Q: A phenylalanine on one of the target's helices meets a cluster of nonpolar side chains from a 65-residue minibinder. The target is A-type ATP synthase subunit F from Candidatus Hadarchaeia.

Target: MSYKIAVIGDPETVIGFSLAGVSHTHVYRDKNKALGQLEEFLNNREIGLILITHRVVESLGPEFHQVVGKKGLIPLVLKIPDKTGYSPEKDELSDLVRRSVGIEIPVKTEGE

Starting binder: DDLYEELLKKAGGDPEKFKELLIEAAEKKGPFVKSAAEYILKQYDPKDEKWVIAVRILADFLESN

Predicted starting complex, target first:
């Protein structure tokens, strides 16, 4: 079982992956065309992994979730940083707040 | 031996060593592939089938290209 990778992103991201040998790419320019291409990649049985930049996902808005919401296990859709390194999960204050708010969920079970 | 299995053997069951070796392989494909590998491996959970599949697809790509 051999799967291919697809990439959706800004021009620099797509060029970088194309030079590395990725054959299924889409440069984001228009929301409706990008959603259509994403759906085509999702239906392509040769593609097992779709990489899409966080900024493009944000640009697609709620329709992104509608298109990918009908998931089986394959293909996997993974959000990646672009050349600027942007990722909403890179907010270290957000991570720190989550650990500090651990009081909320892992309440100390005193008496254990 | 494919690349995924080779790196598992080299890592000797150490998941951090496995990630380091895979990132080294990804670096040979340029900064975009390296950055994507780092990001994916940061979230990698070997007990989660979808992440094992994602990392195996990445390793196959790195070996073939």
């Amino acid at each position: 079982m051999s799967y291919k990778i697809a990439v959706i992103g800004d021009p620099e991201t797509v060029i970088g992956f194309s030079l590395a040998g990725v054959s299924h790419t889409h440069v984001y320019r228009d929301k409706n065309k990008a959603l259509g291409q994403l759906e085509e990649f999702l239906n392509n049985r040769e593609i097992g992994l779709i990489l899409i930049t966080h900024r493009v996902v944000e640009s697609l808005g709620p329709e992104f979730h509608q298109v990918v919401g009908k998931k089986g296990l394959i293909p996997l859709v993974l959000k990646i940083p672009d050349k600027t390194g942007y990722s909403p999960e890179k907010d270290e204050l957000s991570d720190l707040v989550r650990r500090s708010v651990g009081i909320e969920i892992p309440v100390k079970t005193e008496g254990e | 031996d494919d690349l995924y299995e080779e790196l598992l053997k080299k890592a000797g069951g150490d998941p951090e060593k496995f990630k380091e070796l895979l990132i080294e392989a990804a670096e040979k494909k340029g900064p975009f592939v390296k950055s994507a590998a780092e990001y994916i491996l940061k979230q990698y959970d070997p007990k989660d089938e979808k992440w094992v599949i994602a990392v195996r697809i990445l390793a196959d790509f790195l070996e073939s290209n």

How are substitutions in the binder judged?

A: Each variant is compared with the template, the best design so far. All structures and outcomes here are computed predictions, untested by experiment.

Q: Take V to W at position 33 and N to W at position 65, which touch target F17 and G21 respectively. Where does this variant stand?

A: Far behind the template in predicted binding. No reliable bound arrangement emerges, perhaps because one or both tryptophans are too bulky.

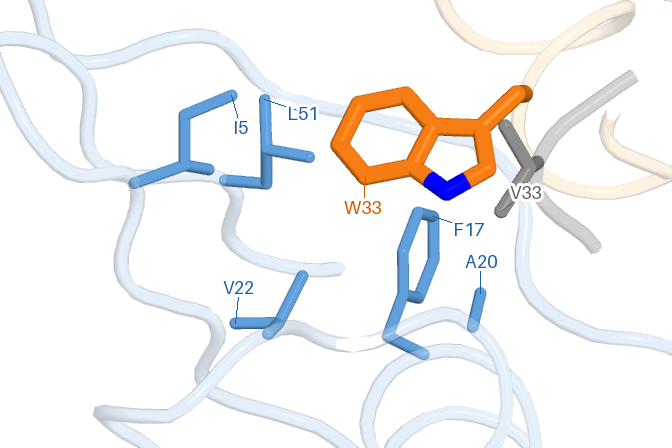
V to W at position 33 near target F17 and A20, with the old side chain gray, the new one orange and target residues blue. Here and below, any dashes link polar atoms that lie close in one sampled model; the discussion ignores those that don't recur across predictions.

Q: Binder F32 lies against target E12, T13, G16, F17 and K83, and binder E49 against target L73. After F to M at position 32 and E to L at position 49, is binding more or less avid?

A: Apparently neither, as modelled. The methionine keeps target T13, G16 and F17, which may be enough, while the leucine only grazes target L73.

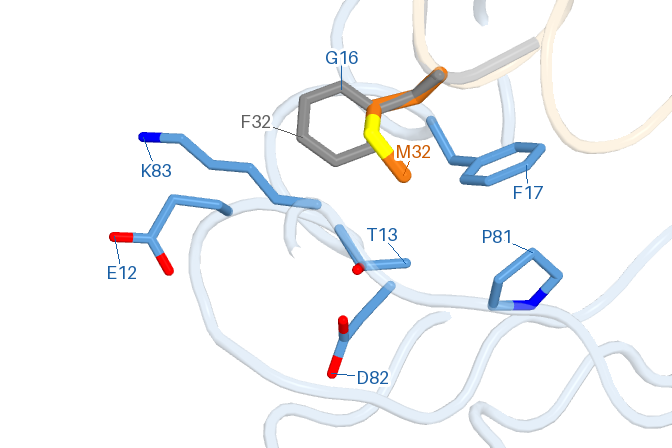
F to M at position 32, beside target T13, G16 and F17.

Q: Binder K50 touches target L76, and binder I53 touches target L73, I74 and L76. Could K to F at position 50 and I to F at position 53 tighten the hold?

A: No, the predicted hold stays similar. Binder F50 meets target L73, L76 and R98, and binder F53 meets target Y3, I74 and L76. This greasy patch seems to accept several shapes.

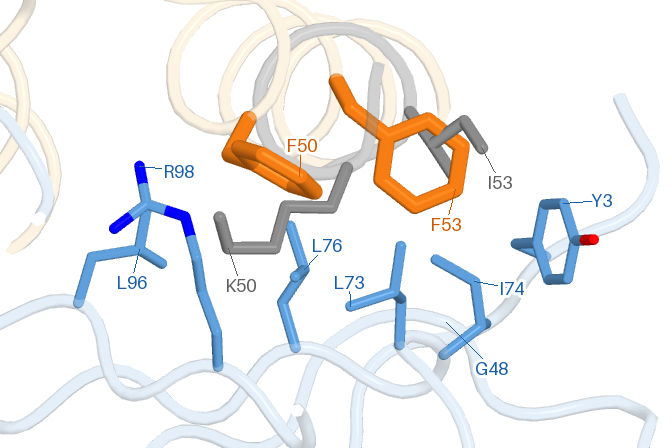
K to F at position 50 and I to F at position 53, near target L73, I74 and L76.

Q: Binder E20 has no lasting contact, while Y39 rests on target I80 and P81 and hydrogen-bonds to target H54 and S87. Where do E to K at position 20 and Y to E at position 39 leave the design?

A: Ahead in the predictions, so both enter the template. The binder shifts, its E39 keeps the packing without those hydrogen bonds, and its K50 gains target L73. The bonds appear dispensable, but neither substitution can be credited alone.

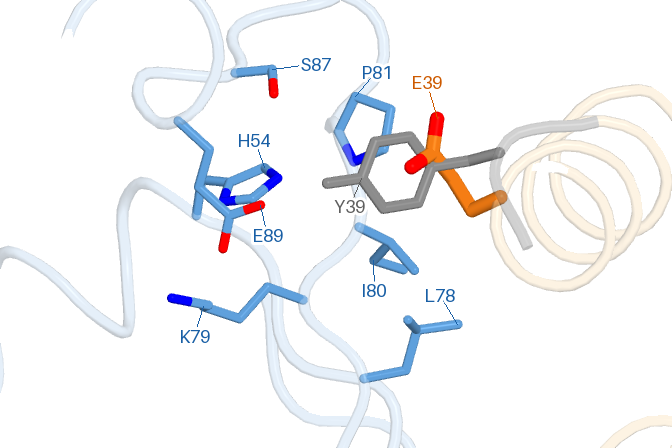
Y to E at position 39, with target H54, I80, P81 and S87.

Q: Binder A36 touches target F17, and binder I40 touches target L78. Is binding more or less avid after A to Y at position 36 and I to L at position 40?

A: Much less avid, by prediction. The tyrosine reaches target I5, F17, L49, L51 and L78, but the leucine has no stable partner and binder K50 loses target L73. The ring may wedge the surfaces apart.

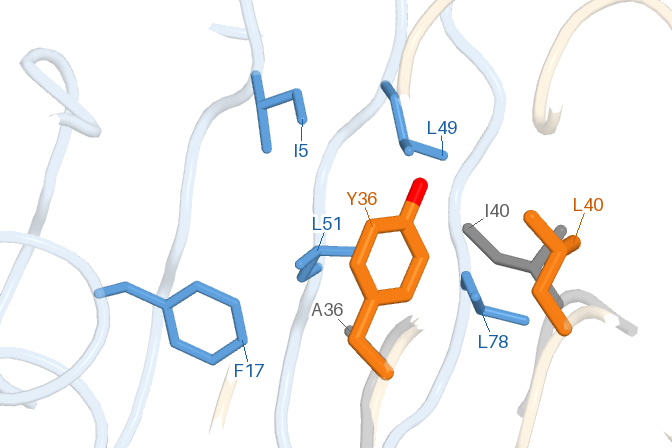
A to Y at position 36 and I to L at position 40, near target F17, L51 and L78.

Q: Binder V33 touches target F17, and binder I57 sits among target Y3, I5, G48 and L49. Is V to L at position 33 with I to N at position 57 an improvement?

A: No, a large predicted regression. The leucine adds target A20. The asparagine hydrogen-bonds to the target's G48 backbone but loses its I5 and L49, and packing at binder positions 50 and 53 thins. A polar bond probably repays little of the lost hydrophobic burial.

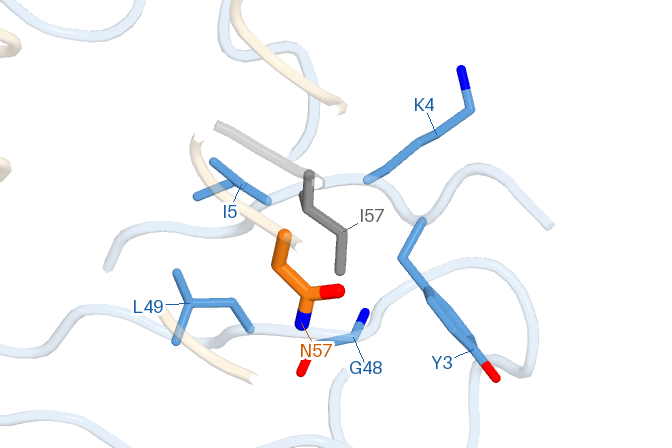
I to N at position 57, among target Y3, I5, G48 and L49.

Q: Binder V33 and A36 share target F17. Could V to A at position 33 and A to F at position 36 give a tighter hold?

A: No, a far looser one is expected. The new ring reaches target I5, F17 and L51, but the alanine disengages and the binder shifts. Although its Q43 bonds to the backbone of target K79, its F32 loses target E12, T13 and K83. Bulk at position 36 is again a suspect.

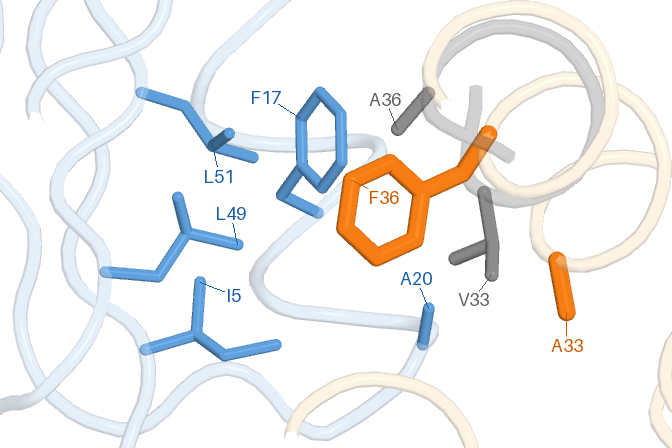
V to A at position 33 and A to F at position 36, near target I5, F17 and L51.

Q: Binder P15 has no steady partner, and K50 lies on target L73 and L76. After P to T at position 15 and K to R at position 50, is binding more or less avid?

A: More avid, the predictions suggest, and both are carried forward. The arginine keeps the same partners, and binder Q43 gains target L78. Arginine may cover the leucines better, or threonine may suit the binder's second helix; the contacts cannot tell.

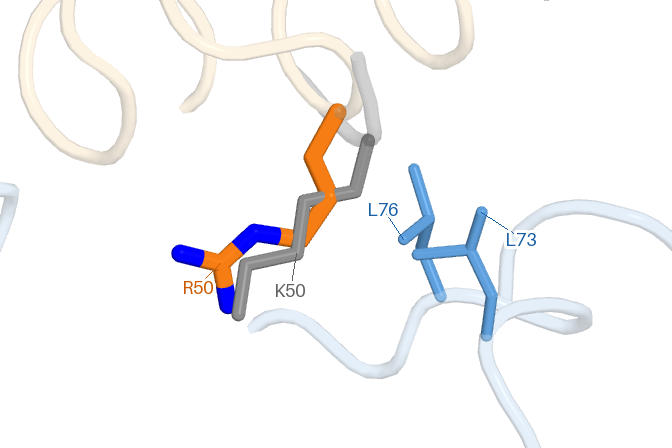
K to R at position 50, beside target L73 and L76.

Q: Binder K42 makes no stable contact, and Y44 brushes target L76 and V77. Do K to Y at position 42 and Y to N at position 44 improve binding?

A: No, they bring a computed regression. The new tyrosine finds no lasting partner, the asparagine skims target L78, and binder Q43 loses that residue as the binder moves. The original tyrosine may help seat this region.

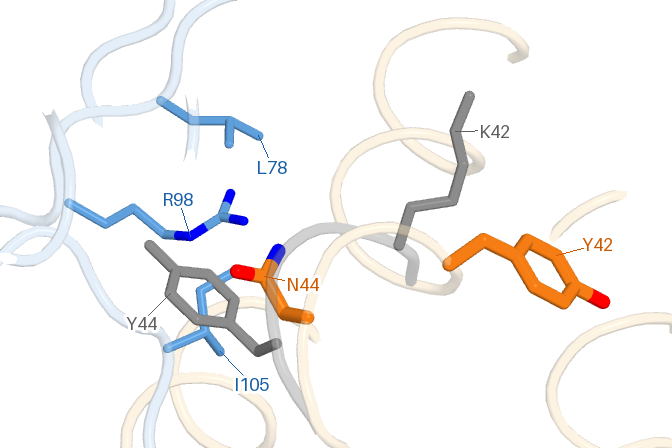
K to Y at position 42 and Y to N at position 44, near target L78, with the old binder overlaid on the new pose.

Q: Binder F32 covers the target helix around G16 and F17, and binder E49 touches target L73. Where does F to W at position 32 with E to K at position 49 stand?

A: Level with the template, as predicted. The tryptophan trades target E12 for D82, and the lysine keeps target L73. Added packing by binder E39 and Y44 may offset binder V33 losing target F17.

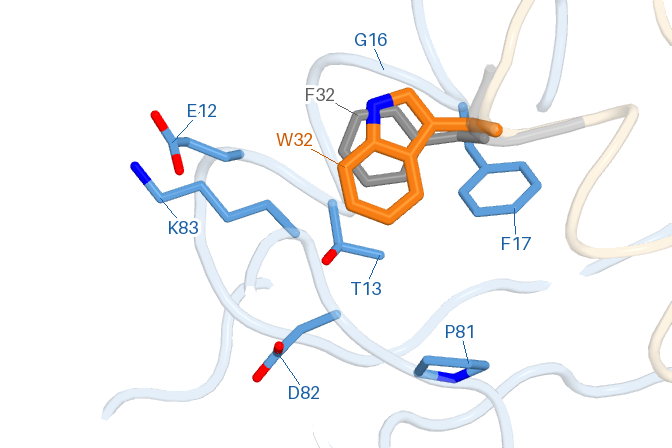
F to W at position 32, with target G16, F17, D82 and K83.

Q: Could V to Y at position 33 and I to Y at position 40, which touch target F17 and L78 respectively, tighten the hold?

A: No, the modelled hold is far looser, and the binder cannot be placed with confidence. Crowding is plausible, as with tryptophan at position 33.

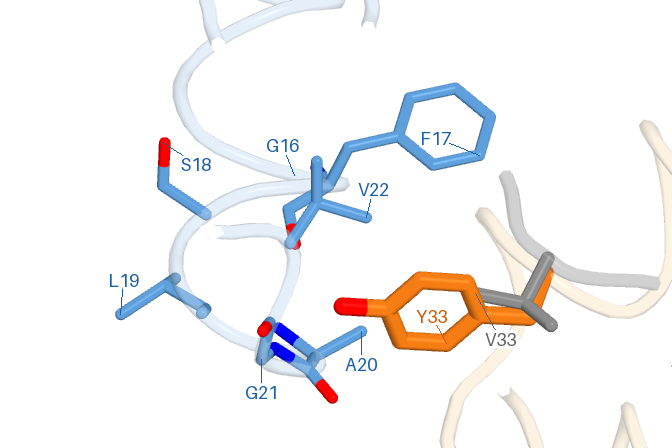
V to Y at position 33, near target F17 and A20, with the variant overlaid on the earlier pose.

Q: Binder R50 lies on target L73 and L76, and binder F61 on target I5, A20, G21 and V22. Are R to F at position 50 and F to L at position 61 an improvement?

A: No, a large regression is predicted. Position 50 keeps its partners, but the leucine misses target A20, and the shifted binder loses contacts at its E39, Q43 and N65, though its W51 gains target L78. Phenylalanine at position 50 is tolerated in an earlier variant, so losing the ring at 61 is the likelier cause.

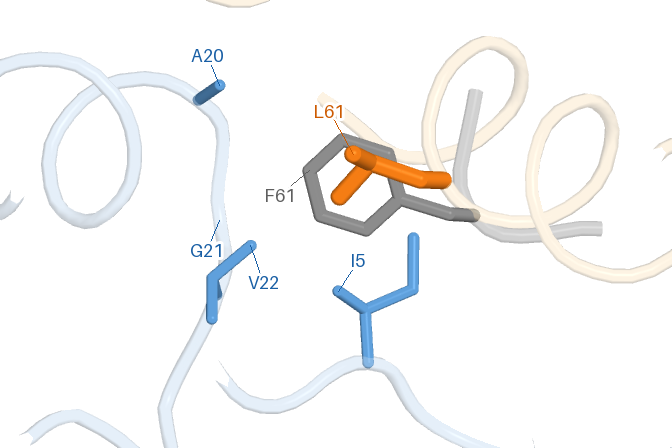
F to L at position 61, among target I5, A20, G21 and V22.

Q: Binder L41 has no lasting contact, and Q43 touches target L78. Where do L to K at position 41 and Q to G at position 43 put the design?

A: Behind the template in predicted binding. Neither new residue steadily engages the target, and glycine may also loosen the binder's third helix.

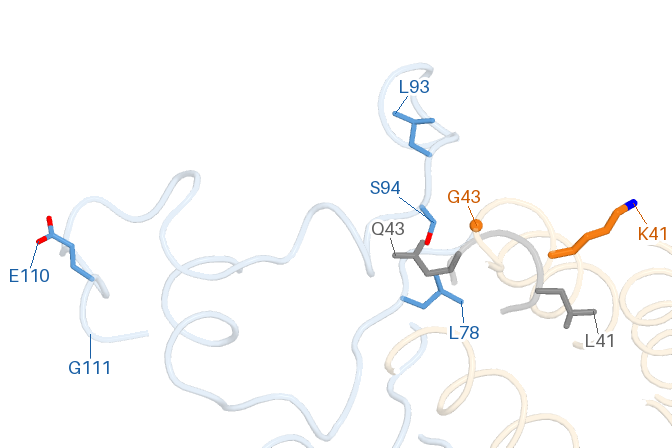
L to K at position 41 and Q to G at position 43, with target L78, L93 and S94.

Q: Binder E49 meets target L73, and binder I57 meets target Y3, I5, G48 and L49. After E to R at position 49 and I to Y at position 57, is binding more or less avid?

A: Much less avid, as computed. The binder shifts, the arginine hardly reaches target L73, and the tyrosine gains target I74 but loses I5 and L49. Asparagine loses the same pair, suggesting that isoleucine's fit matters.

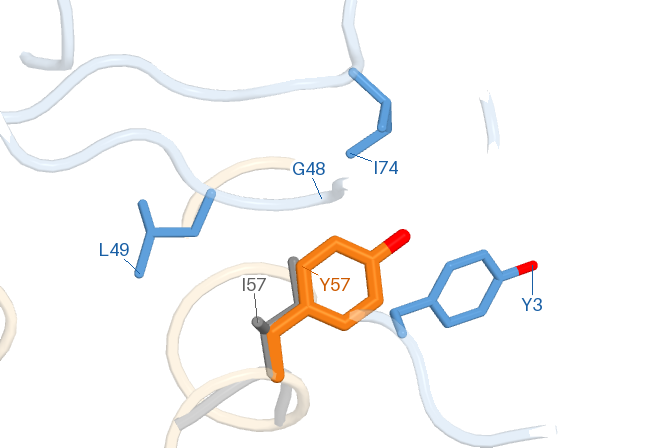
I to Y at position 57, near target Y3, G48 and I74, with the old binder overlaid on the new pose.

Q: Binder D2 has no stable partner, and F32 spans target E12, T13, G16, F17 and K83. Is D to S at position 2 with F to Y at position 32 an improvement?

A: Yes, a predicted improvement, and it becomes the template. The tyrosine keeps all but target K83. Binder Q43 hydrogen-bonds to the backbone of target K79, and binder K42 meets target K90 despite their like charges. The third helix may sit better, though either substitution could be responsible.

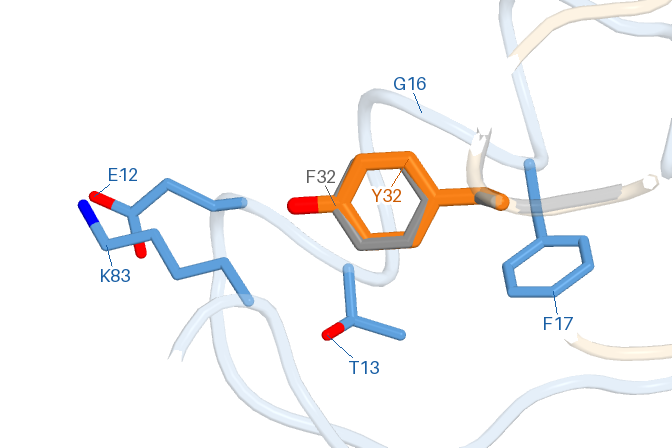
F to Y at position 32, beside target E12, T13, G16 and F17.

Q: Neither binder L41 nor S64 steadily touches the target. Could L to V at position 41 and S to E at position 64 give a tighter hold?

A: No, a looser hold is predicted. The glutamate hydrogen-bonds to target S2 and binder W51 gains target L78, but binder K42 and Q43 lose their packing, and the bond to target K79 goes. Valine, a poorer helix former, may unsettle that stretch.

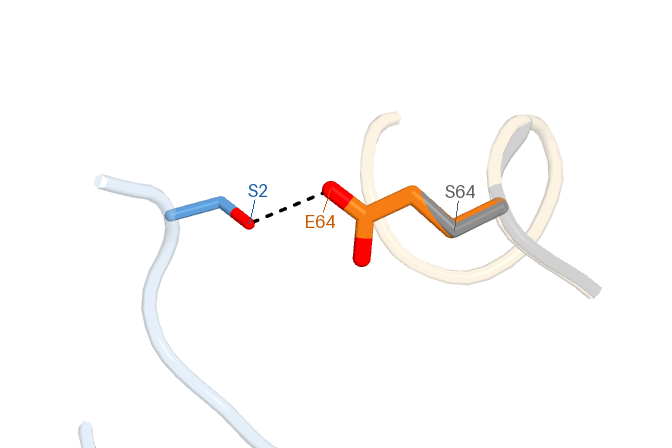
S to E at position 64, beside target S2, with the old binder overlaid on the new pose.

Q: Which design comes out best?

A: The one combining D to S at position 2, P to T at 15, E to K at 20, F to Y at 32, Y to E at 39 and K to R at 50. It is predicted to bind far better than the start, with a confidently modelled interface.

Its sequence: DSLYEELLKKAGGDTEKFKKLLIEAAEKKGPYVKSAAEEILKQYDPKDERWVIAVRILADFLESN

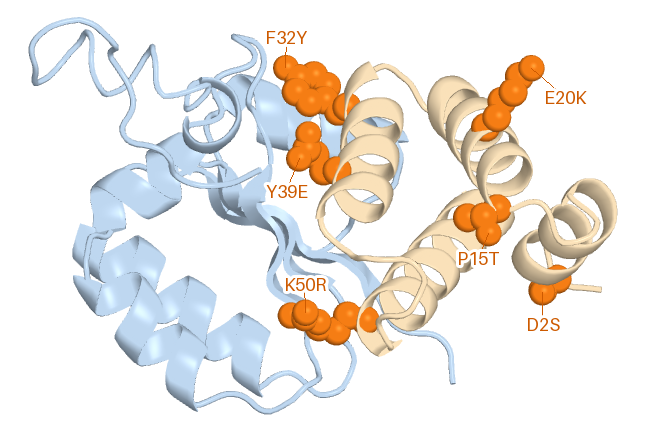
The final complex, with the target pale blue, the binder pale orange and side chains that differ from the start as orange spheres.

Q: What does this target want from a binder?

A: The predictions favor closely fitted nonpolar packing from the binder's third and fourth helices, although paired substitutions make each preference an inference. Around target F17, they favor tyrosine at binder position 32 with compact V33 and A36. Beside target I5, they favor binder I57 and aromatic F61. Along target L76 to P81, they favor binder E39, I40, Y44 and hydrogen-bonding Q43, with L41 left in place. Binder positions 49, 50 and 53, near target L73, look more tolerant, with arginine at 50 in the best design.

They disfavor large rings at binder positions 33 and 36, a polar or bulky replacement at 57, a smaller side chain at 61 and glycine at 43, and they give little reason to trade existing packing for a new hydrogen bond.